The target is a bacterial transcriptional regulator of the MarR family, or possibly one domain of it. Every structure and binding effect described here comes from computation, not from experiment.

Target sequence: MAQVVRANYNRMQVHLGKLGLYPGQPPILFMLWEQDGRTQTELCERLELKPATITVMLRRMEKAGLIKRKTDENDLRVSRVYLTEQGRQIRSKVEEAVRALDDECFDGFIEEEKVLLRRFLIHIRNNLIKS

Starting binder sequence: SEEEEDKRILKQVMGEFEELVKAVRENKDPKAIKQLKNLKVFYLFEAKLSEDPDEKRTYYKMYNLAAEVLEEAEQ

The two are predicted to dock like this:
Amino acid sequence: MAQVVRANYNRMQVHLGKLGLYPGQPPILFMLWEQDGRTQTELCERLELKPATITVMLRRMEKAGLIKRKTDENDLRVSRVYLTEQGRQIRSKVEEAVRALDDECFDGFIEEEKVLLRRFLIHIRNNLIKS
Amino acid sequence: SEEEEDKRILKQVMGEFEELVKAVRENKDPKAIKQLKNLKVFYLFEAKLSEDPDEKRTYYKMYNLAAEVLEEAEQ
Repeated sequence: MAQVVRANYNRMQVHLGKLGLYPGQPPILFMLWEQDGRTQTELCERLELKPATITVMLRRMEKAGLIKRKTDENDLRVSRVYLTEQGRQIRSKVEEAVRALDDECFDGFIEEEKVLLRRFLIHIRNNLIKS
Repeated sequence: SEEEEDKRILKQVMGEFEELVKAVRENKDPKAIKQLKNLKVFYLFEAKLSEDPDEKRTYYKMYNLAAEVLEEAEQ
């Protein structure tokens, strides 16, 4: 299982690298695609990241033109994160990359095998979470 | 300056890393283990992307230590 997880991670990096993205960036983007203008604190809490660490991630995304940060108009201590047009437009490419990885992972599987595997993985996850 | 801010942020990241390592080593804190697993990946990519030699070396050291600490916690 560890080898499969490691291989999946490595292959995802190939696909995301073609888009100029790194592993910490897609989760932030997914949250912003769901709801733009989230606070930096909200991102920290949802992603379970430390404040300085997410600051480094956001600075890289800002330099890449994917987001911009703005101080909240009502509370100057609050930083909000907004998608740029580029950050909105890259969504389809990221979703395509995820689908491409899934297609690569399941090459040679029939649909019935995918269904069983998904159920087995869910069962394993539930056993580990219960512990 | 931007360079001074970069150094300040790096020191803060190092402090955050040290706190996580302590929580994992002393308590095998499951939350800290999960956070450190995610951050190990981040440290590696920051090391690869950093152009400053000192910053690059620091991130590689944090990556290597995170891997070691996580392996210890699995035993």

The 75-residue minibinder meets the target mainly through two helices. On its first helix, D6 and I9 contact target R59, V13 rests on target A52, and E16 lies against target K50 and A52, hydrogen-bonding to the backbone of A52 and T53 and to the T53 side chain. On its second helix, F42 covers target T53, V56 and M57, while V41, F45 and L49 reach toward the target loop containing Y22 and P23. Binder E46 forms a salt bridge with target R60.

All replacements are in the binder, and each variant is built from, and compared with, the best design so far.

Problem: Is the F42W, Y59H variant predicted to bind worse than the starting design?

Solution: Yes, far worse. No reliable bound structure emerges. Tryptophan may be too bulky for the space F42 fills against target T53, V56 and M57. Binder Y59, on the third helix, only grazes target V56, but its replacement could also contribute.

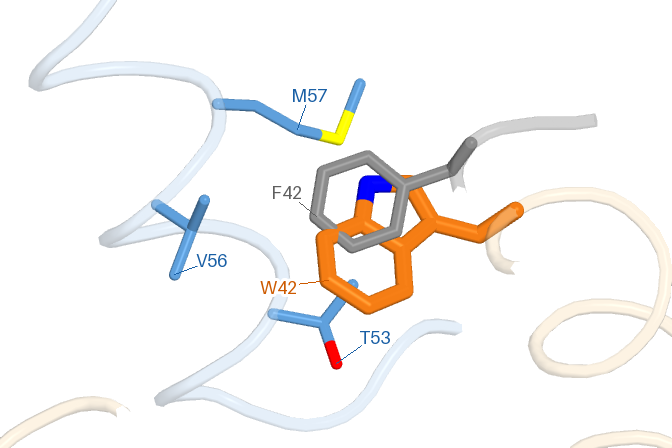
F42W beside target T53, V56 and M57, with the old side chain gray, the new one orange and target residues blue. Only one of the repeated predictions is pictured each time, with dashes for its possible hydrogen bonds; the text goes by what most predictions agree on, which may be fewer bonds.

Problem: Say we engineer V13A and L49I into the binder. Gain, loss, or no real change in predicted binding?

Solution: Loss. The smaller A13 still touches target A52, and I49 keeps target Y22 but loses R60. Thinner packing at either position may be responsible, despite new contacts with target P51, T55 and K63.

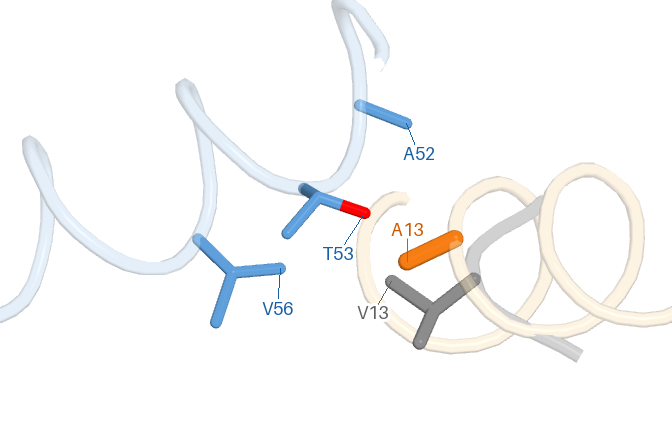
V13A with target A52, T53 and V56.

Problem: Is E16S likely to make the binder stickier toward the target?

Solution: No, likely far less sticky. The model cannot place this variant with confidence. Serine lacks glutamate's reach and negative charge, which plausibly suits the start of a target helix, where backbone NH groups are exposed and K50 is nearby.

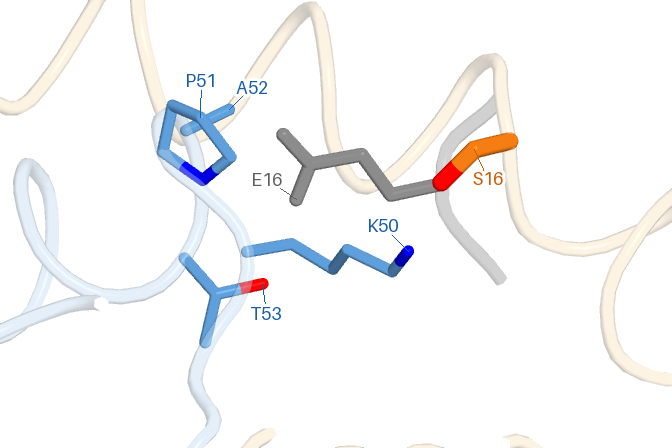
E16S overlaid on the earlier design's pose, with target K50, P51, A52 and T53.

Problem: What would you expect if V13Y were tested against the target?

Solution: Expect much weaker binding, with no convincing pose. Valine sits directly against target A52, so a large aromatic ring probably has too little room.

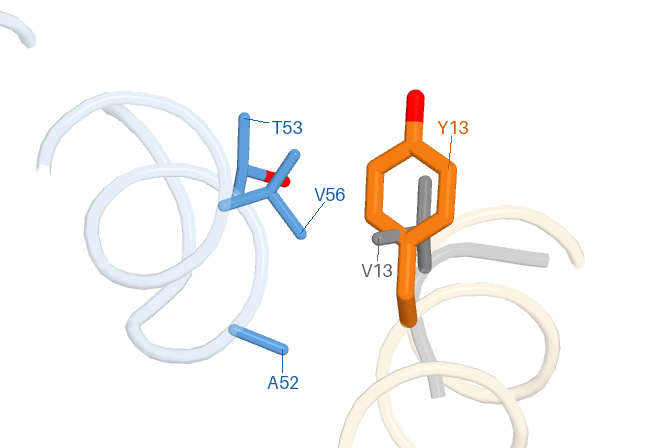
V13Y with target A52, T53 and V56.

Problem: Is the E16D variant predicted to bind worse than the best design so far?

Solution: No, it is about equivalent, and E16 stays. The shorter aspartate loses the hydrogen bonds to target A52 and T53 but still touches K50. Binder E2 gains a salt bridge with target R59, and I9 reaches target T55. The contrast with serine suggests that charge matters more than those particular hydrogen bonds.

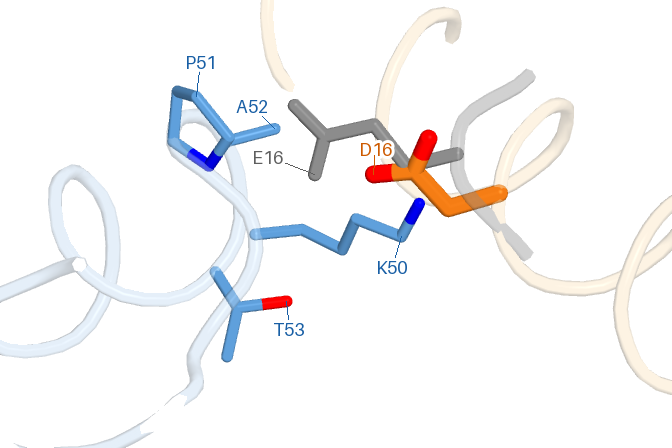
E16D with target K50, P51, A52 and T53.

Problem: Say we introduce E16M and L49Y. Gain, loss, or no real change in modelled binding?

Solution: A large loss, leaving the bound arrangement uncertain. Methionine has length but no charge to offer near target K50, and tyrosine might crowd target Y22 and R60. Their effects cannot be separated here.

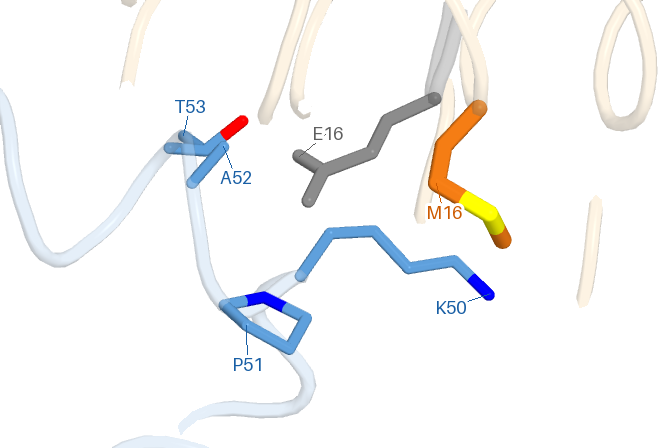
E16M superimposed on the earlier design's pose, with target K50, P51, A52 and T53.

Problem: Are Q35D and E46M likely to make the binder stickier?

Solution: No, likely much less sticky, and no dependable pose is found. Q35 donates a hydrogen bond to the backbone of target E48, which aspartate would not normally do. Methionine cannot replace E46's salt bridge with target R60. Either could matter.

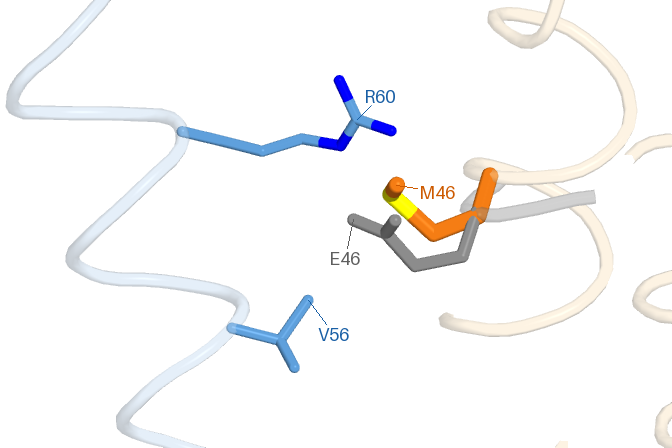
E46M overlaid on the earlier design's pose, with target V56 and R60.

Problem: What would you expect from E16P together with Y59I?

Solution: Expect far weaker binding, without a trustworthy complex. Proline removes the acid beside target K50 and may distort the binder's first helix. Y59 has little target contact to lose, although isoleucine's share in the result is unknown.

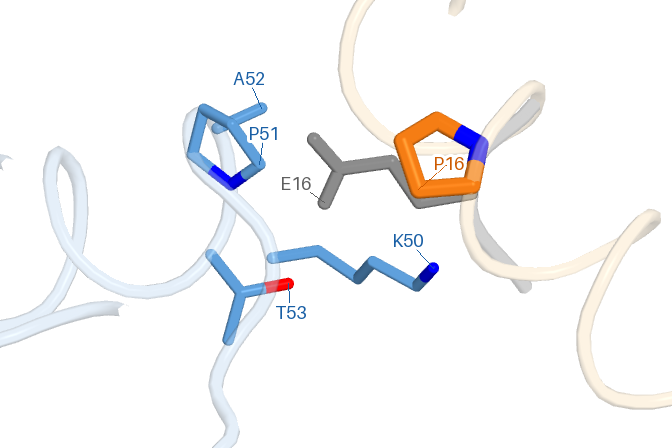
E16P placed on the earlier design's pose, with target K50, P51, A52 and T53.

Problem: Is the I9S variant predicted to bind worse than the best design so far?

Solution: No, it is roughly equivalent and is not kept. Isoleucine lies against target R59, whereas serine hydrogen-bonds to it. Arginine has both a hydrocarbon stem and a polar tip, which may explain why either works. Additional contacts appear with target L47, E48 and P51.

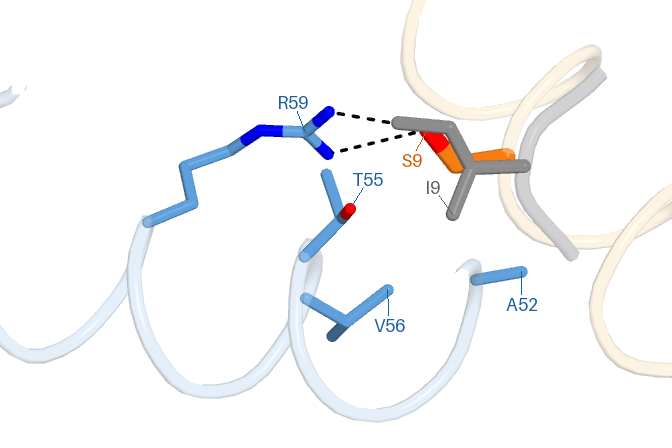
I9S with target A52, T55, V56 and R59.

Problem: Say we make E16P alone. Gain, loss, or no real change in computed binding?

Solution: A large loss, again with no reliable placement. Proline is therefore sufficient without Y59I, probably through removing the charge near target K50, disturbing the binder helix, or both.

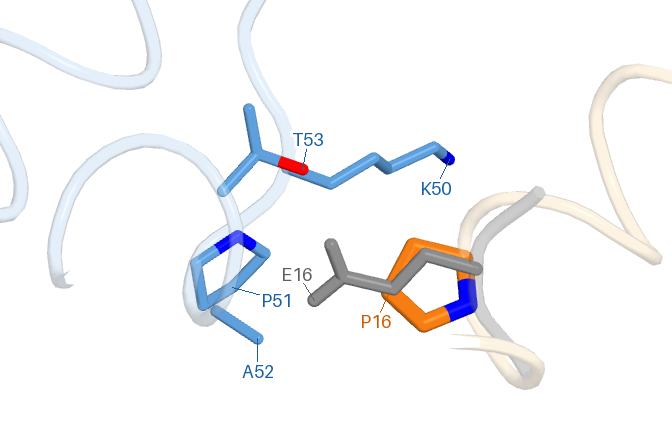
E16P alone, overlaid on the earlier design's pose, with target K50, P51, A52 and T53.

Problem: Is L49V likely to make the binder stickier?

Solution: No, binding is likely unchanged, and leucine stays. The shorter valine only brushes target Y22 and R60, so close packing here seems dispensable. This casts suspicion on V13A in the earlier pair, though isoleucine is not tested alone.

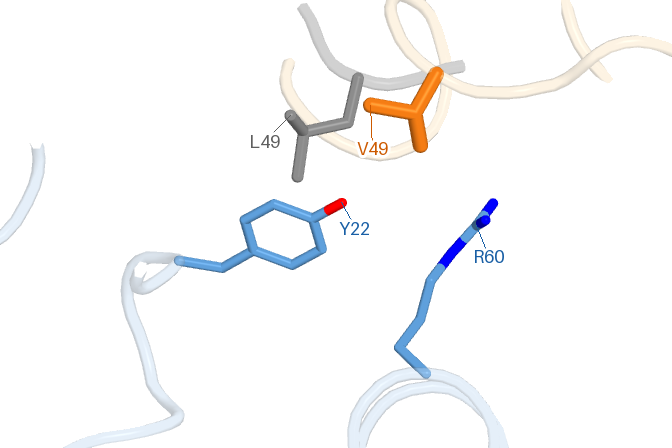
L49V with target Y22 and R60.

Problem: What would you expect from E46M by itself?

Solution: Expect much weaker binding, even without Q35D. The model settles on no clear pose. Methionine could still lie against target V56, so the missing salt bridge with target R60 is the likelier cause.

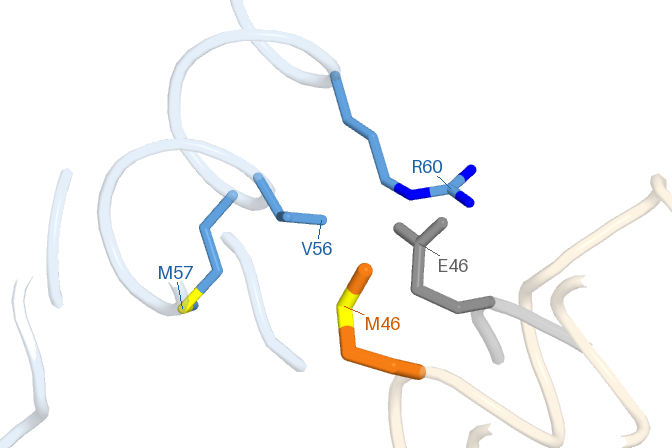
E46M with target V56, M57 and R60.

Problem: Is the F45V, E46D variant predicted to bind worse than the best design so far?

Solution: Yes, it is worse. V45 keeps target Y22 and P23 and exchanges Y9 for M57. D46 retains target V56 and the R60 salt bridge, while binder F42 shifts from target V56 toward G24. The contacts do not single out a cause.

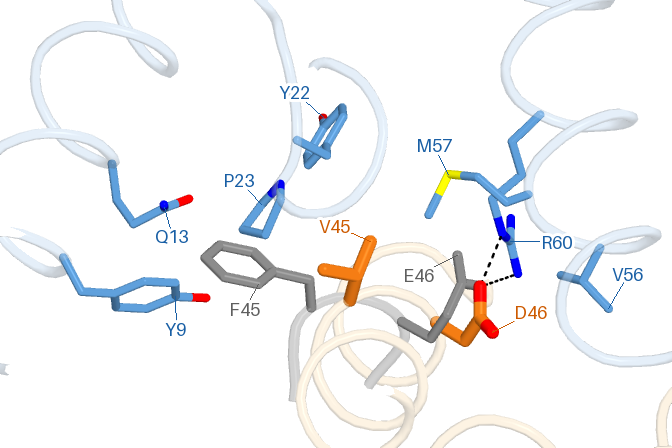
F45V and E46D with target Y9, Q13, Y22, P23, V56, M57 and R60.

Problem: Say we engineer in N38F. Gain, loss, or no real change in predicted binding?

Solution: Gain. Asparagine, on the binder's second helix, has no consistent target contact. Phenylalanine nestles against target P23, G24, L49 and M57, and binder L39 now touches target L49 too. The ring appears to fill an unused hydrophobic patch. This becomes the best design so far.

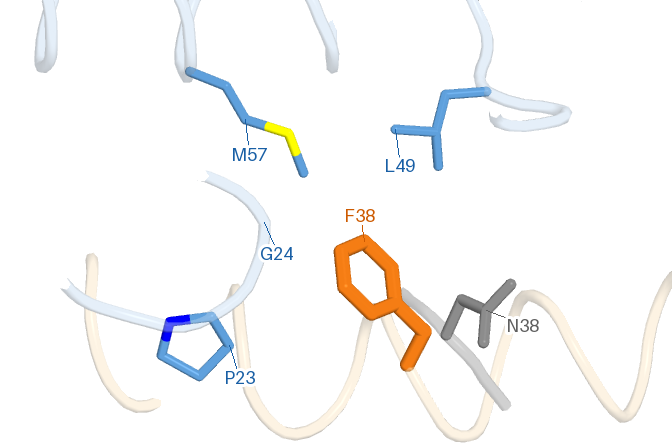
N38F with target P23, G24, L49 and M57.

Problem: Is E46Q likely to make this design stickier?

Solution: No, likely less sticky. With F38 present, E46 hydrogen-bonds to target Y22 as well as pairing with R60. Glutamine keeps target V56 but loses the Y22 bond and offers R60 only a neutral hydrogen bond. Binder F42 also loses target Y22. Glutamine has nearly glutamate's shape, so charge again seems important.

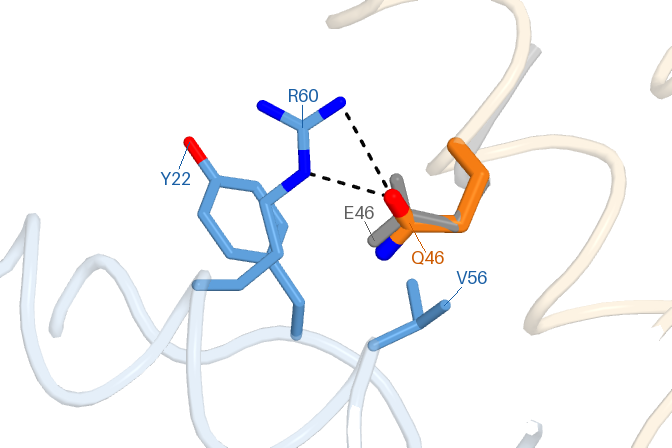
E46Q with target Y22, V56 and R60.

Problem: What would you expect if V41E and F45S were added to the N38F design?

Solution: Expect stronger binding, probably. Both new residues still touch target P23, but position 41 loses target Y9 and position 45 loses target Y22. Binder F42 and E46 also lose target Y22, and F38 loses target P23. These lost contacts do not explain the gain, and neither replacement can be credited alone. Both are carried forward.

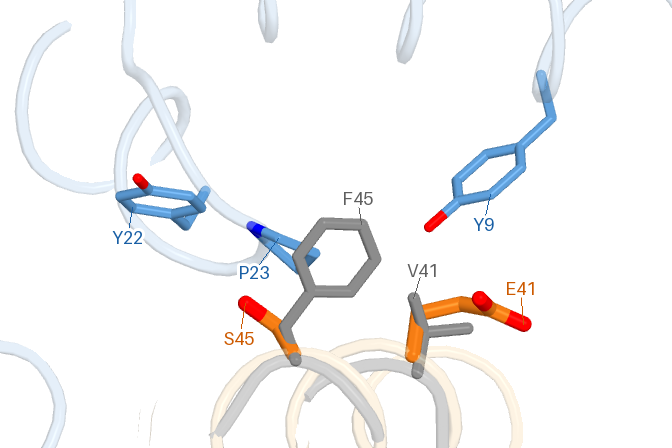
V41E and F45S with target Y9, Y22 and P23.

Problem: Is the L39V, E41L variant predicted to bind worse than the best design so far?

Solution: Yes, it is worse. L41 touches target P23 just as glutamate does. V39 keeps light contact with target L49 and T53 but no longer reaches M57. Binder K31 loses a salt bridge with target E48, while binder E19 gains one with target K50. These modest shifts leave the cause unclear.

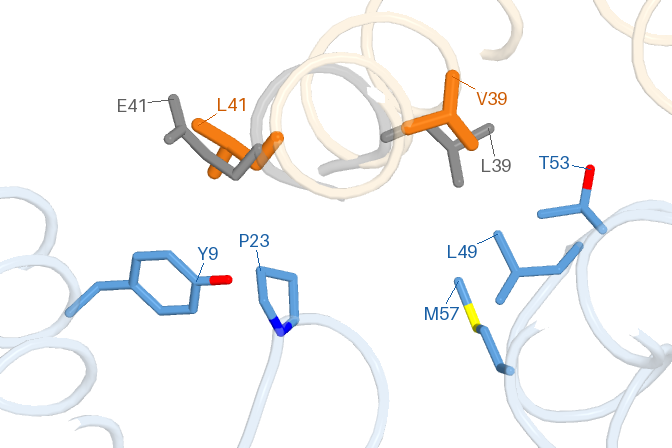
L39V and E41L with target Y9, P23, L49, T53 and M57.

The best design overall carries N38F, V41E and F45S. It is predicted to bind far better than the starting design, with a confidently modelled interface.

Final binder sequence: SEEEEDKRILKQVMGEFEELVKAVRENKDPKAIKQLKFLKEFYLSEAKLSEDPDEKRTYYKMYNLAAEVLEEAEQ

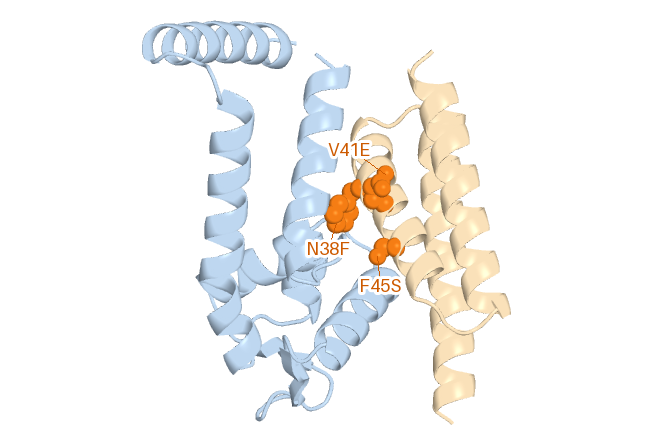
The final complex, with the target pale blue, the binder pale orange and side chains that differ from the start as orange spheres.

For this target, the predictions favor a hydrophobic center flanked by two acids. In the center, binder F38 covers target G24, L49 and M57, and binder F42 covers target T53, V56 and M57. Binder position 16 wants glutamate or aspartate beside target K50, and position 46 does best with glutamate paired with target R60. A compact valine suits position 13, against target A52.

Binder position 9 tolerates serine and position 49 tolerates valine, while the polar pair E41 and S45 is favored beside target P23. The predictions argue against neutral residues at 16 or 46, against tyrosine at 13 and, less certainly, against tryptophan at 42.